# Substitutions in a minibinder against an MJ1316 domain protein

The target is the MJ1316 RNA cyclic group end recognition domain-containing protein from Thermoprotei.

Target sequence: MIVVTIRDILNKLKWTNQLDNYVLIYISRGSPNNEEVLELSRITVISRDGFMFVSKDGRETYIPYHRVVEIRRKDNGTVIFRRNVPH

Starting binder sequence: DESMGGFDLEFFLKALQNGDVEAAYSQAKRRYDYLKRNGTEESKEEIEFYEKYISELKAELEAQQ

Modelled complex:
């Protein structure tokens, strides 16, 4: 099975100036439902095993890819990445 | 620009999720060929993105025969 990595997805969106079209859901302890929604336009660095973004208060945060649950399109909700939840 | 605001990636990823190797290959090849004909220096990374997956998909298609 051929699988596109989260890193490759984020890079493709960045290279094509499409980050503004998408949001990403990541696991965040202490948040409602232990999840946070990130607008991909806030990403500053895409690295080998995670990415950095700037929150609205100006702080930089690092998220490893294994915390990513979902990536979806803002305007129609189309999901382009979703982590299968183990049973 | 045939990226169509990201729909090329959406189609490609959906085809892979569905196991539709032919559709995934066709989508990737179509975008790749377009970029090779009409691309600029800024297209290099997107070309490499699709190039990475095209060879694996073609091998998979040929193995199905």
């Amino acid at each position: 099975m051929i699988v596109v990595t989260i890193r490759d997805i984020l890079n493709k969106l960045k290279w094509t100036n499409q980050l503004d079209n998408y949001v990403l859901i990541y696991i965040s302890r202490g948040s409602p439902n232990n999840e946070e929604v990130l607008e991909l336009s806030r990403i500053t660095v895409i690295s080998r095993d995670g990415f950095m973004f700037v929150s609205k208060d100006g702080r930089e945060t690092y998220i490893p890819y294994h915390r990513v649950v979902e990536i979806r399109r803002k305007d129609n909700g189309t999901v382009i990445f979703r982590r299968n939840v183990p049973h | 620009d045939e990226s169509m605001g990201g729909f090329d990636l959406e189609f490609f990823l959906k085809a892979l999720q569905n196991g539709d190797v032919e559709a995934a290959y066709s989508q990737a090849k179509r975008r790749y060929d377009y970029l090779k004909r009409n691309g600029t220096e800024e297209s290099k990374e997107e070309i490499e993105f699709y190039e990475k997956y095209i060879s694996e998909l073609k091998a998979e298609l040929e193995a199905q025969q």

All structures and binding outcomes here come from computation rather than measurement.

## Step 1: L57V

L57V, in binder helix 3, ranks far below the starting design, which serves as the reference. L57 rests against target I2, whereas the valine variant has no reliably modelled binding position. Valine is also hydrophobic, but it may be too short to reach I2, and it favors helices less.

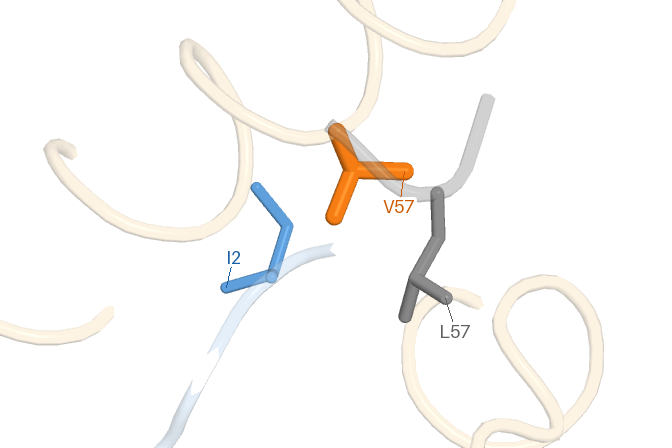
L57V beside target I2, with the old side chain gray, the new one orange and the target residue blue. Each close-up shows one of several predicted models, with close polar atoms joined by dashes; the text counts only contacts that most of the models share.

## Step 2: Y53L

Y53L, also in helix 3, brings a large predicted loss. The tyrosine lies against target I2 and V4 and hydrogen-bonds to target D8. The variant's placement is uncertain, but leucine has neither a ring nor a hydroxyl, so it probably cannot serve both roles.

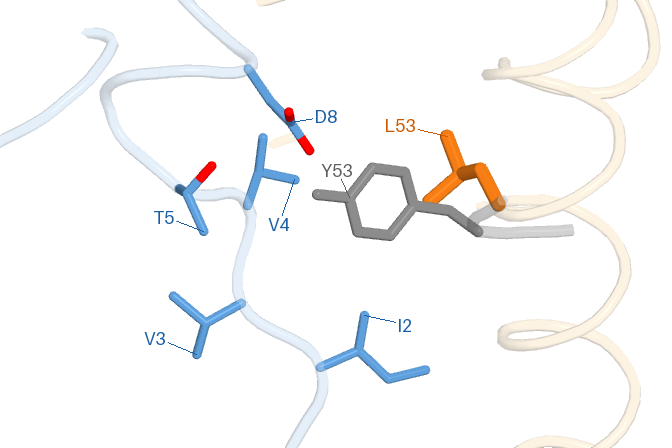
Y53L overlaid on the reference pose, with target I2, V3, V4, T5 and D8.

## Step 3: E56Y

With E56Y in helix 3, predicted affinity decreases sharply. The glutamate touches target I2, and no dependable complex emerges once it is replaced. An aromatic ring might seem a good partner for isoleucine, but it may be too bulky here.

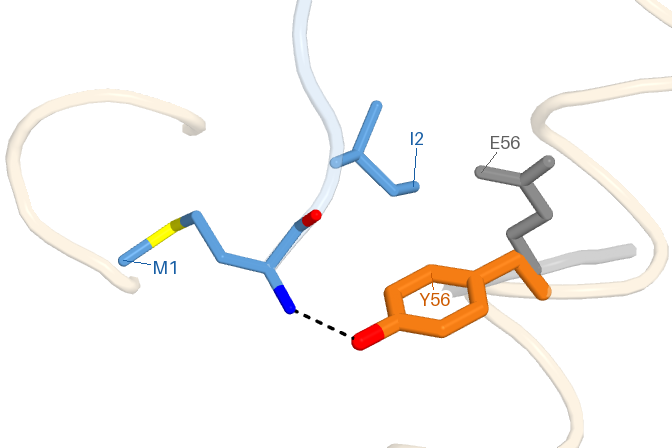
E56Y near target M1 and I2.

## Step 4: F7M

F7M, in helix 1, is predicted to bind better and becomes the reference. F7 leans on target R73, which methionine only grazes, while binder E10 gains packing against target Y22. The benefit may be indirect, with a flexible side chain letting its neighbors settle more favorably.

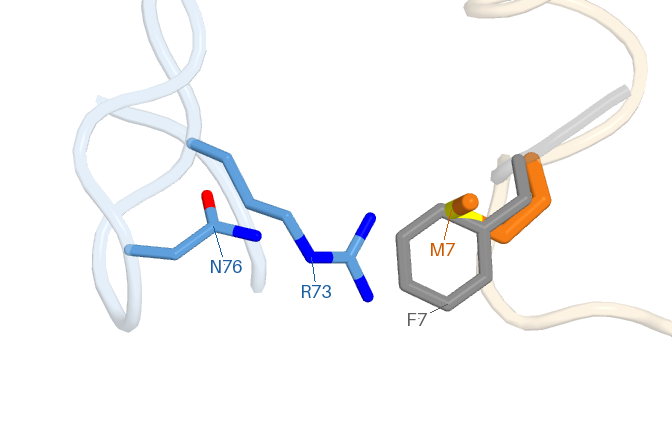
F7M with target R73 and N76.

## Step 5: E45G+E46Y

The helix 3 pair E45G+E46Y ranks much lower than the F7M reference. E45 normally contacts target W15, while E46 meets target T16 and forms a salt bridge with target K12. The variant cannot be placed with confidence. Glycine may loosen the helix and tyrosine removes a charge, so either could be responsible.

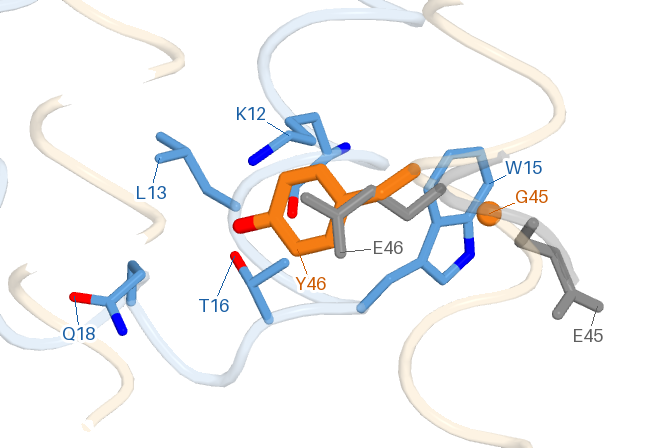
E45G+E46Y overlaid on the reference pose, with target K12, L13, W15, T16 and Q18.

## Step 6: L16I+F49L

L16I+F49L is predicted to bind far worse. In helix 1, I16 keeps the contact with target I2 and adds M1. In helix 3, L49 still touches target D8 but trades target V4 and K12 for W15.

Binder E46 also reaches W15, and binder E60 hydrogen-bonds to the M1 backbone. However, binder G5 loses its backbone hydrogen bonds to target N21 and R73, and binder D8 loses its salt bridge to K12. The new contacts apparently fail to compensate, though neither substitution can be blamed alone.

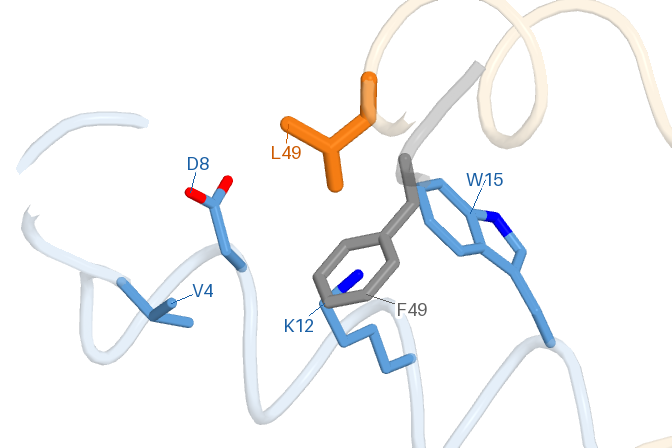
F49L among target V4, D8, K12 and W15.

## Step 7: E10G+E56D

E10G+E56D produces a large predicted loss, with no clear binding arrangement. In the reference, E10 of helix 1 hydrogen-bonds to target Y22, pairs with the charge of target R73 and touches target I80. Glycine has no side chain to do this, and the shorter aspartate at 56 may also miss target I2.

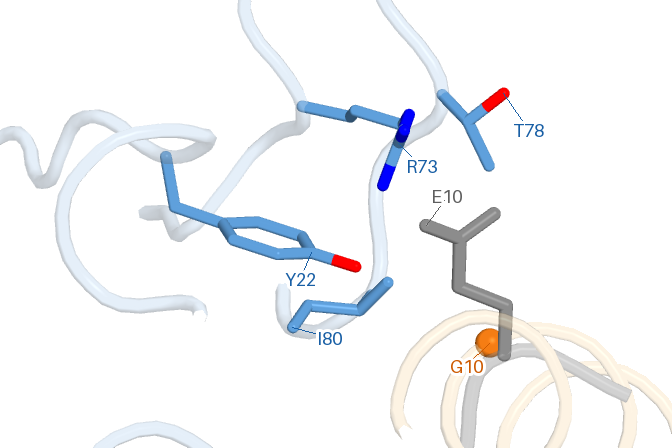
E10G with target Y22, R73, T78 and I80.

## Step 8: D8W

Predicted affinity falls steeply with D8W in binder helix 1. The aspartate forms a salt bridge with target K12, which a bulky, neutral tryptophan cannot reproduce. That may be why the variant finds no convincing fit.

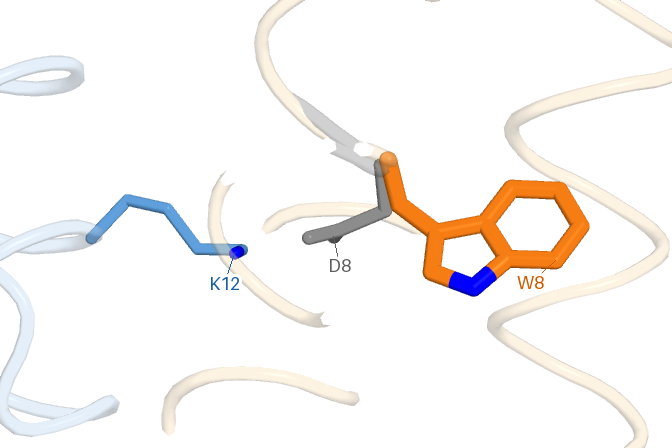
Binder D8W beside target K12.

## Step 9: D8N+F49Y

D8N+F49Y ranks far lower, and its bound geometry is unresolved. Asparagine keeps the size of binder D8 but drops the charge that pairs with target K12. Tyrosine adds a hydroxyl to a ring nestled among target V4, D8 and K12. Either modest change could disturb the surroundings of that lysine.

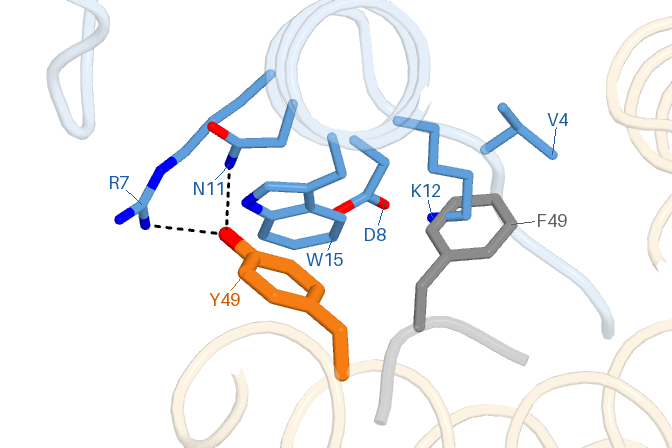
F49Y with target V4, R7, D8, N11, K12 and W15.

## Step 10: F49L+E56D

Combining F49L+E56D greatly decreases predicted affinity. Both helix 3 side chains shrink, which could weaken the contacts of position 49 with target V4, D8 and K12 and of position 56 with target I2. The modelled complex is too uncertain to confirm this.

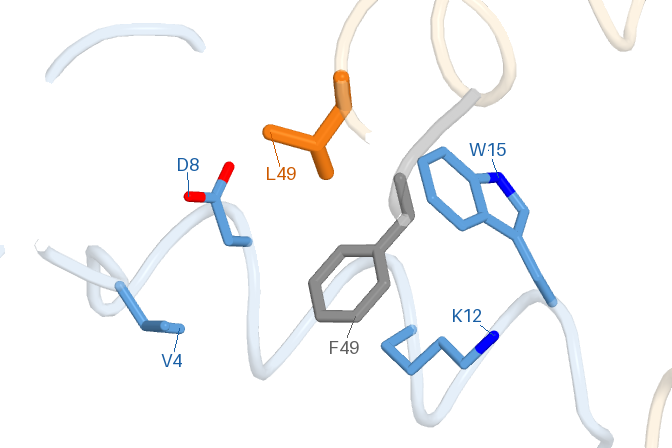
F49L facing target V4, D8, K12 and W15.

## Step 11: L57D

L57D is predicted to bind much worse. A short, charged side chain replaces the leucine against target I2, and the binder no longer docks reliably. Together with L57V, this suggests that the position needs both hydrophobicity and reach.

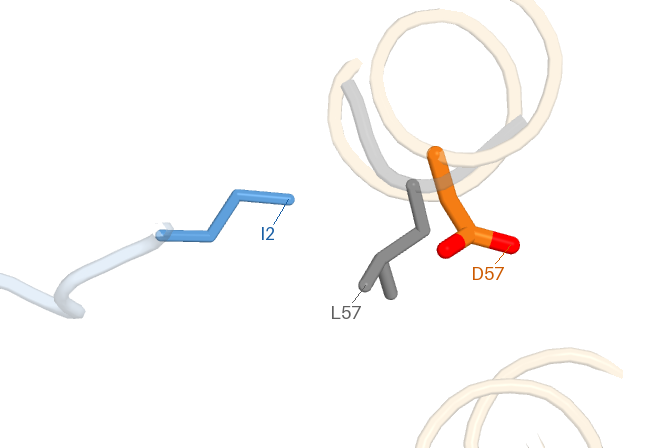
L57D overlaid on the reference pose, beside target I2.

## Step 12: L9G

A large predicted loss follows L9G in helix 1. The leucine lies across target K12 and L13, and without it no well-defined complex appears. Glycine removes that packing surface and may also destabilize the helix.

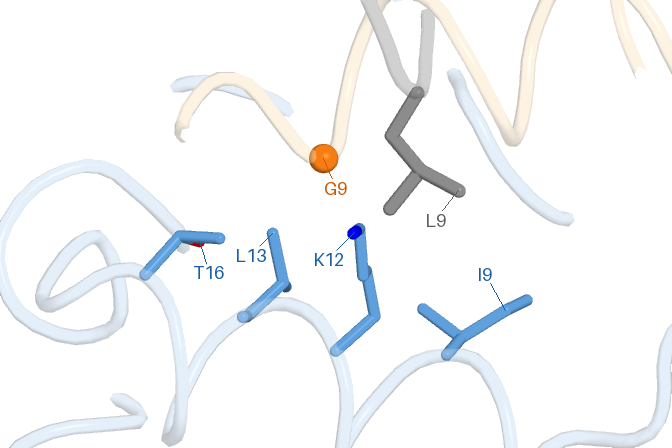
L9G with target I9, K12, L13 and T16.

## Step 13: E45I

E45I ranks about level with the reference and is not carried forward. Isoleucine keeps the contact with target W15 and adds target N11. Meanwhile, binder Y53 gains a hydrogen bond to the backbone of target T5, and binder E10 stops packing against target Y22. The charge at position 45 therefore seems dispensable.

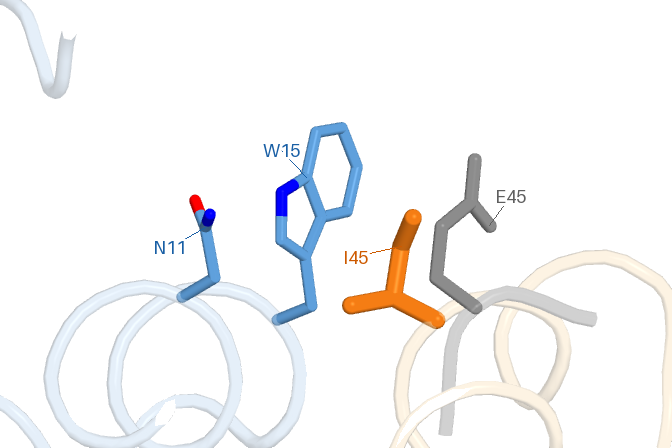
E45I near target N11 and W15.

## Step 14: L13F+L57F

L13F+L57F ranks far below the reference, which still carries only F7M. Binder L13, in helix 1, nests among target V4, I9 and I80, while L57 meets target I2. Phenylalanine preserves hydrophobicity but may crowd either site, although there is no trustworthy pose to show it.

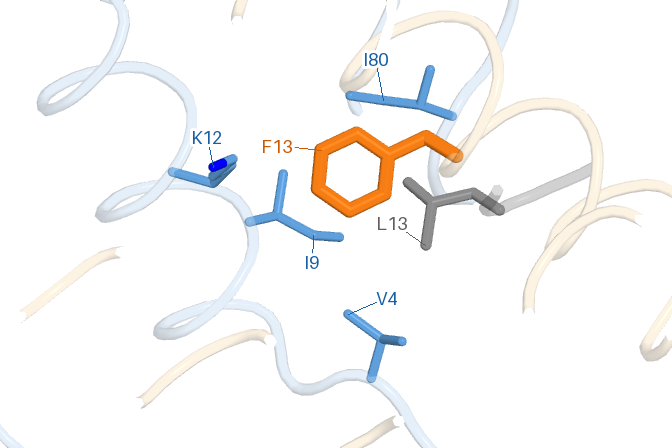
Binder L13F among target V4, I9, K12 and I80.

## Step 15: L9Y+Y53M

For L9Y+Y53M, the predicted loss is large and the binding mode unclear. Tyrosine may be too big for the place L9 occupies against target K12 and L13. Methionine at 53 could still offer nonpolar surface to target I2 and V4, but cannot donate the hydrogen bond to target D8.

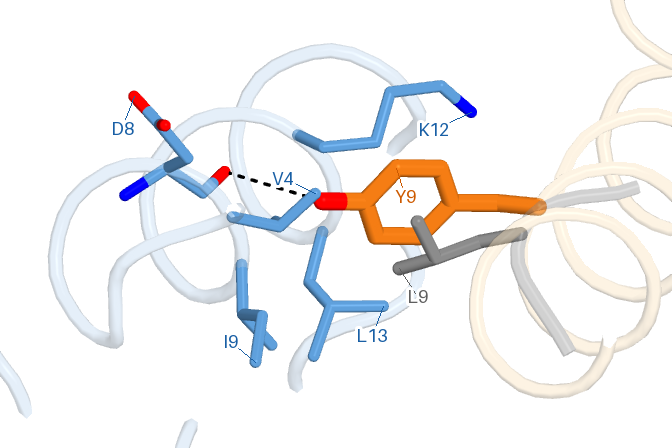
L9Y with target V4, D8, I9, K12 and L13.

## Step 16: G5N+A28M

G5N+A28M is predicted to bind far worse, with no settled position on the target. G5 sits in a loop whose backbone hydrogen-bonds to target N21 and R73, while A28 in helix 2 has no consistent target contact. Asparagine might reshape the loop, or methionine might disrupt the binder's own packing.

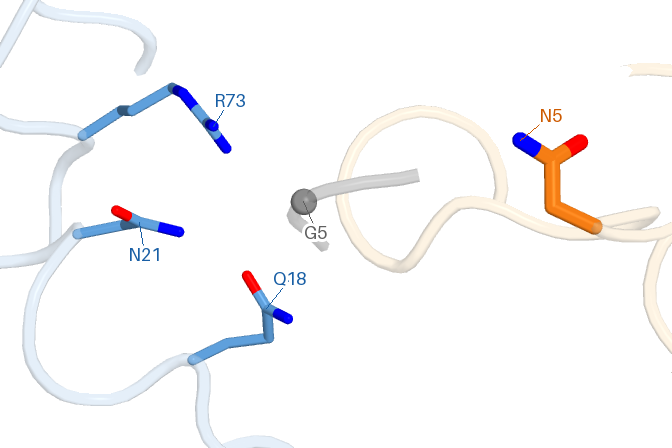
G5N overlaid on the reference pose, with target Q18, N21 and R73.

## Step 17: V21Y+E56Q

Predicted affinity increases with V21Y+E56Q, and both substitutions join F7M in the reference. V21 in helix 2 makes no lasting target contact, but tyrosine lies against target I2 and hydrogen-bonds to its backbone. Q56 keeps its contact with I2 and binder E60 gains one, while binder F12 loses touch with target V4. Fuller coverage of I2 plausibly helps, though the effects of the two substitutions cannot be separated.

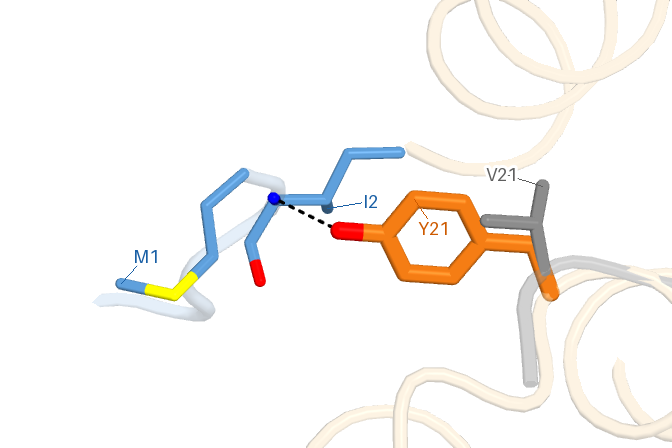
V21Y beside target M1 and I2.

## Step 18: L9Y+E46A

L9Y+E46A ranks much lower than the new reference and yields no reliable complex. Tyrosine again replaces the leucine against target K12 and L13, while alanine removes the E46 side chain that salt-bridges to K12 and touches target T16. Crowding, lost charge pairing or both could explain the result.

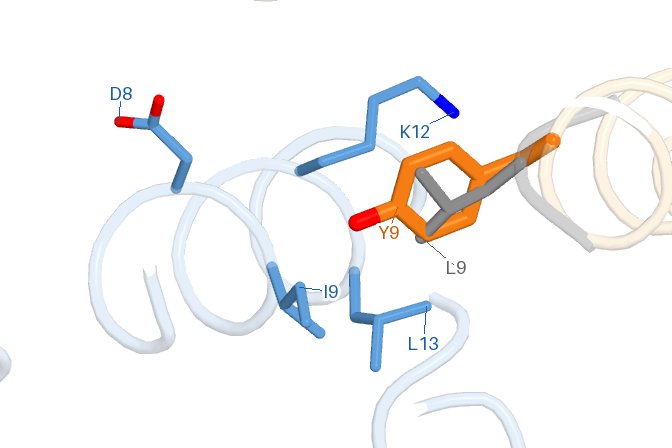
L9Y with target D8, I9, K12 and L13.

## Step 19: L16I+F49M

L16I+F49M gives a predicted gain and is carried forward. I16 touches target V4 as well as I2. M49 exchanges target V4 for W15 while retaining target D8 and K12. Binder F12 regains V4, binder E46 shifts from target T16 to W15, and binder R31 comes near K12, a potentially repulsive pairing.

L16I also appears in step 6, where L49 loses K12, so methionine's longer, flexible chain may be the difference. The reference has since acquired V21Y+E56Q, however, so the comparison does not isolate it.

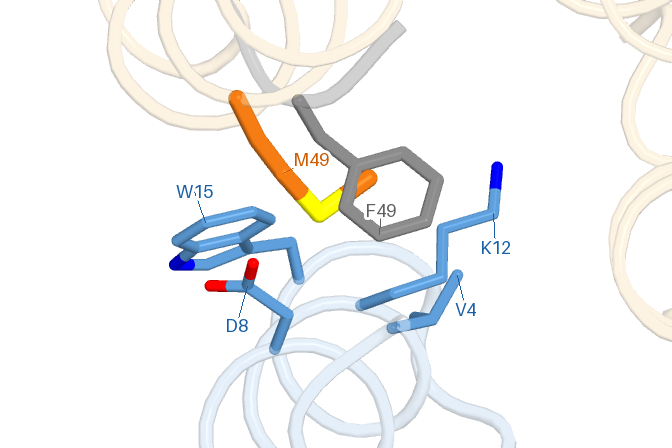
F49M among target V4, D8, K12 and W15.

## The resulting design: F7M+L16I+V21Y+F49M+E56Q

The best design overall is predicted to bind far better than the start, and its interface is modelled with confidence.

Final binder sequence: DESMGGMDLEFFLKAIQNGDYEAAYSQAKRRYDYLKRNGTEESKEEIEMYEKYISQLKAELEAQQ

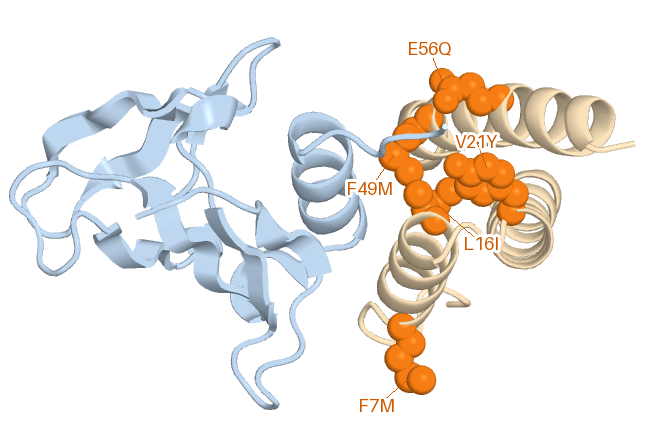
The whole final complex, with the target pale blue, the binder pale orange and the side chains that differ from the start as orange spheres.

## What this target wants from a binder

The predictions favor closely fitted hydrophobic side chains on helices 1 and 3. These include binder L9 against target K12 and L13, binder L13 among target V4, I9 and I80, and binder L57 against target I2. Isoleucine at 16 is favored together with methionine at 49, as is tyrosine at 21 with glutamine at 56, though each is supported only as part of its pair.

Around this packing, the favored designs keep specific polar partners. Acidic binder residues 8 and 46 pair with target K12, binder K52 and Y53 engage target D8, and binder E10 meets target Y22 and R73. Methionine is preferred to phenylalanine at 7, the loop glycines at 5 and 6 supply backbone hydrogen bonds, and position 45 accepts either glutamate or isoleucine.

The predictions argue against shortening L57, replacing Y53 with leucine, or placing glycine at 9, tryptophan at 8 or tyrosine at 56. Paired substitutions suggest, less firmly, avoiding aromatic rings in place of the interface leucines, further glycines in the helices, leucine at 49, aspartate at 56 and the loss of either acid beside target K12.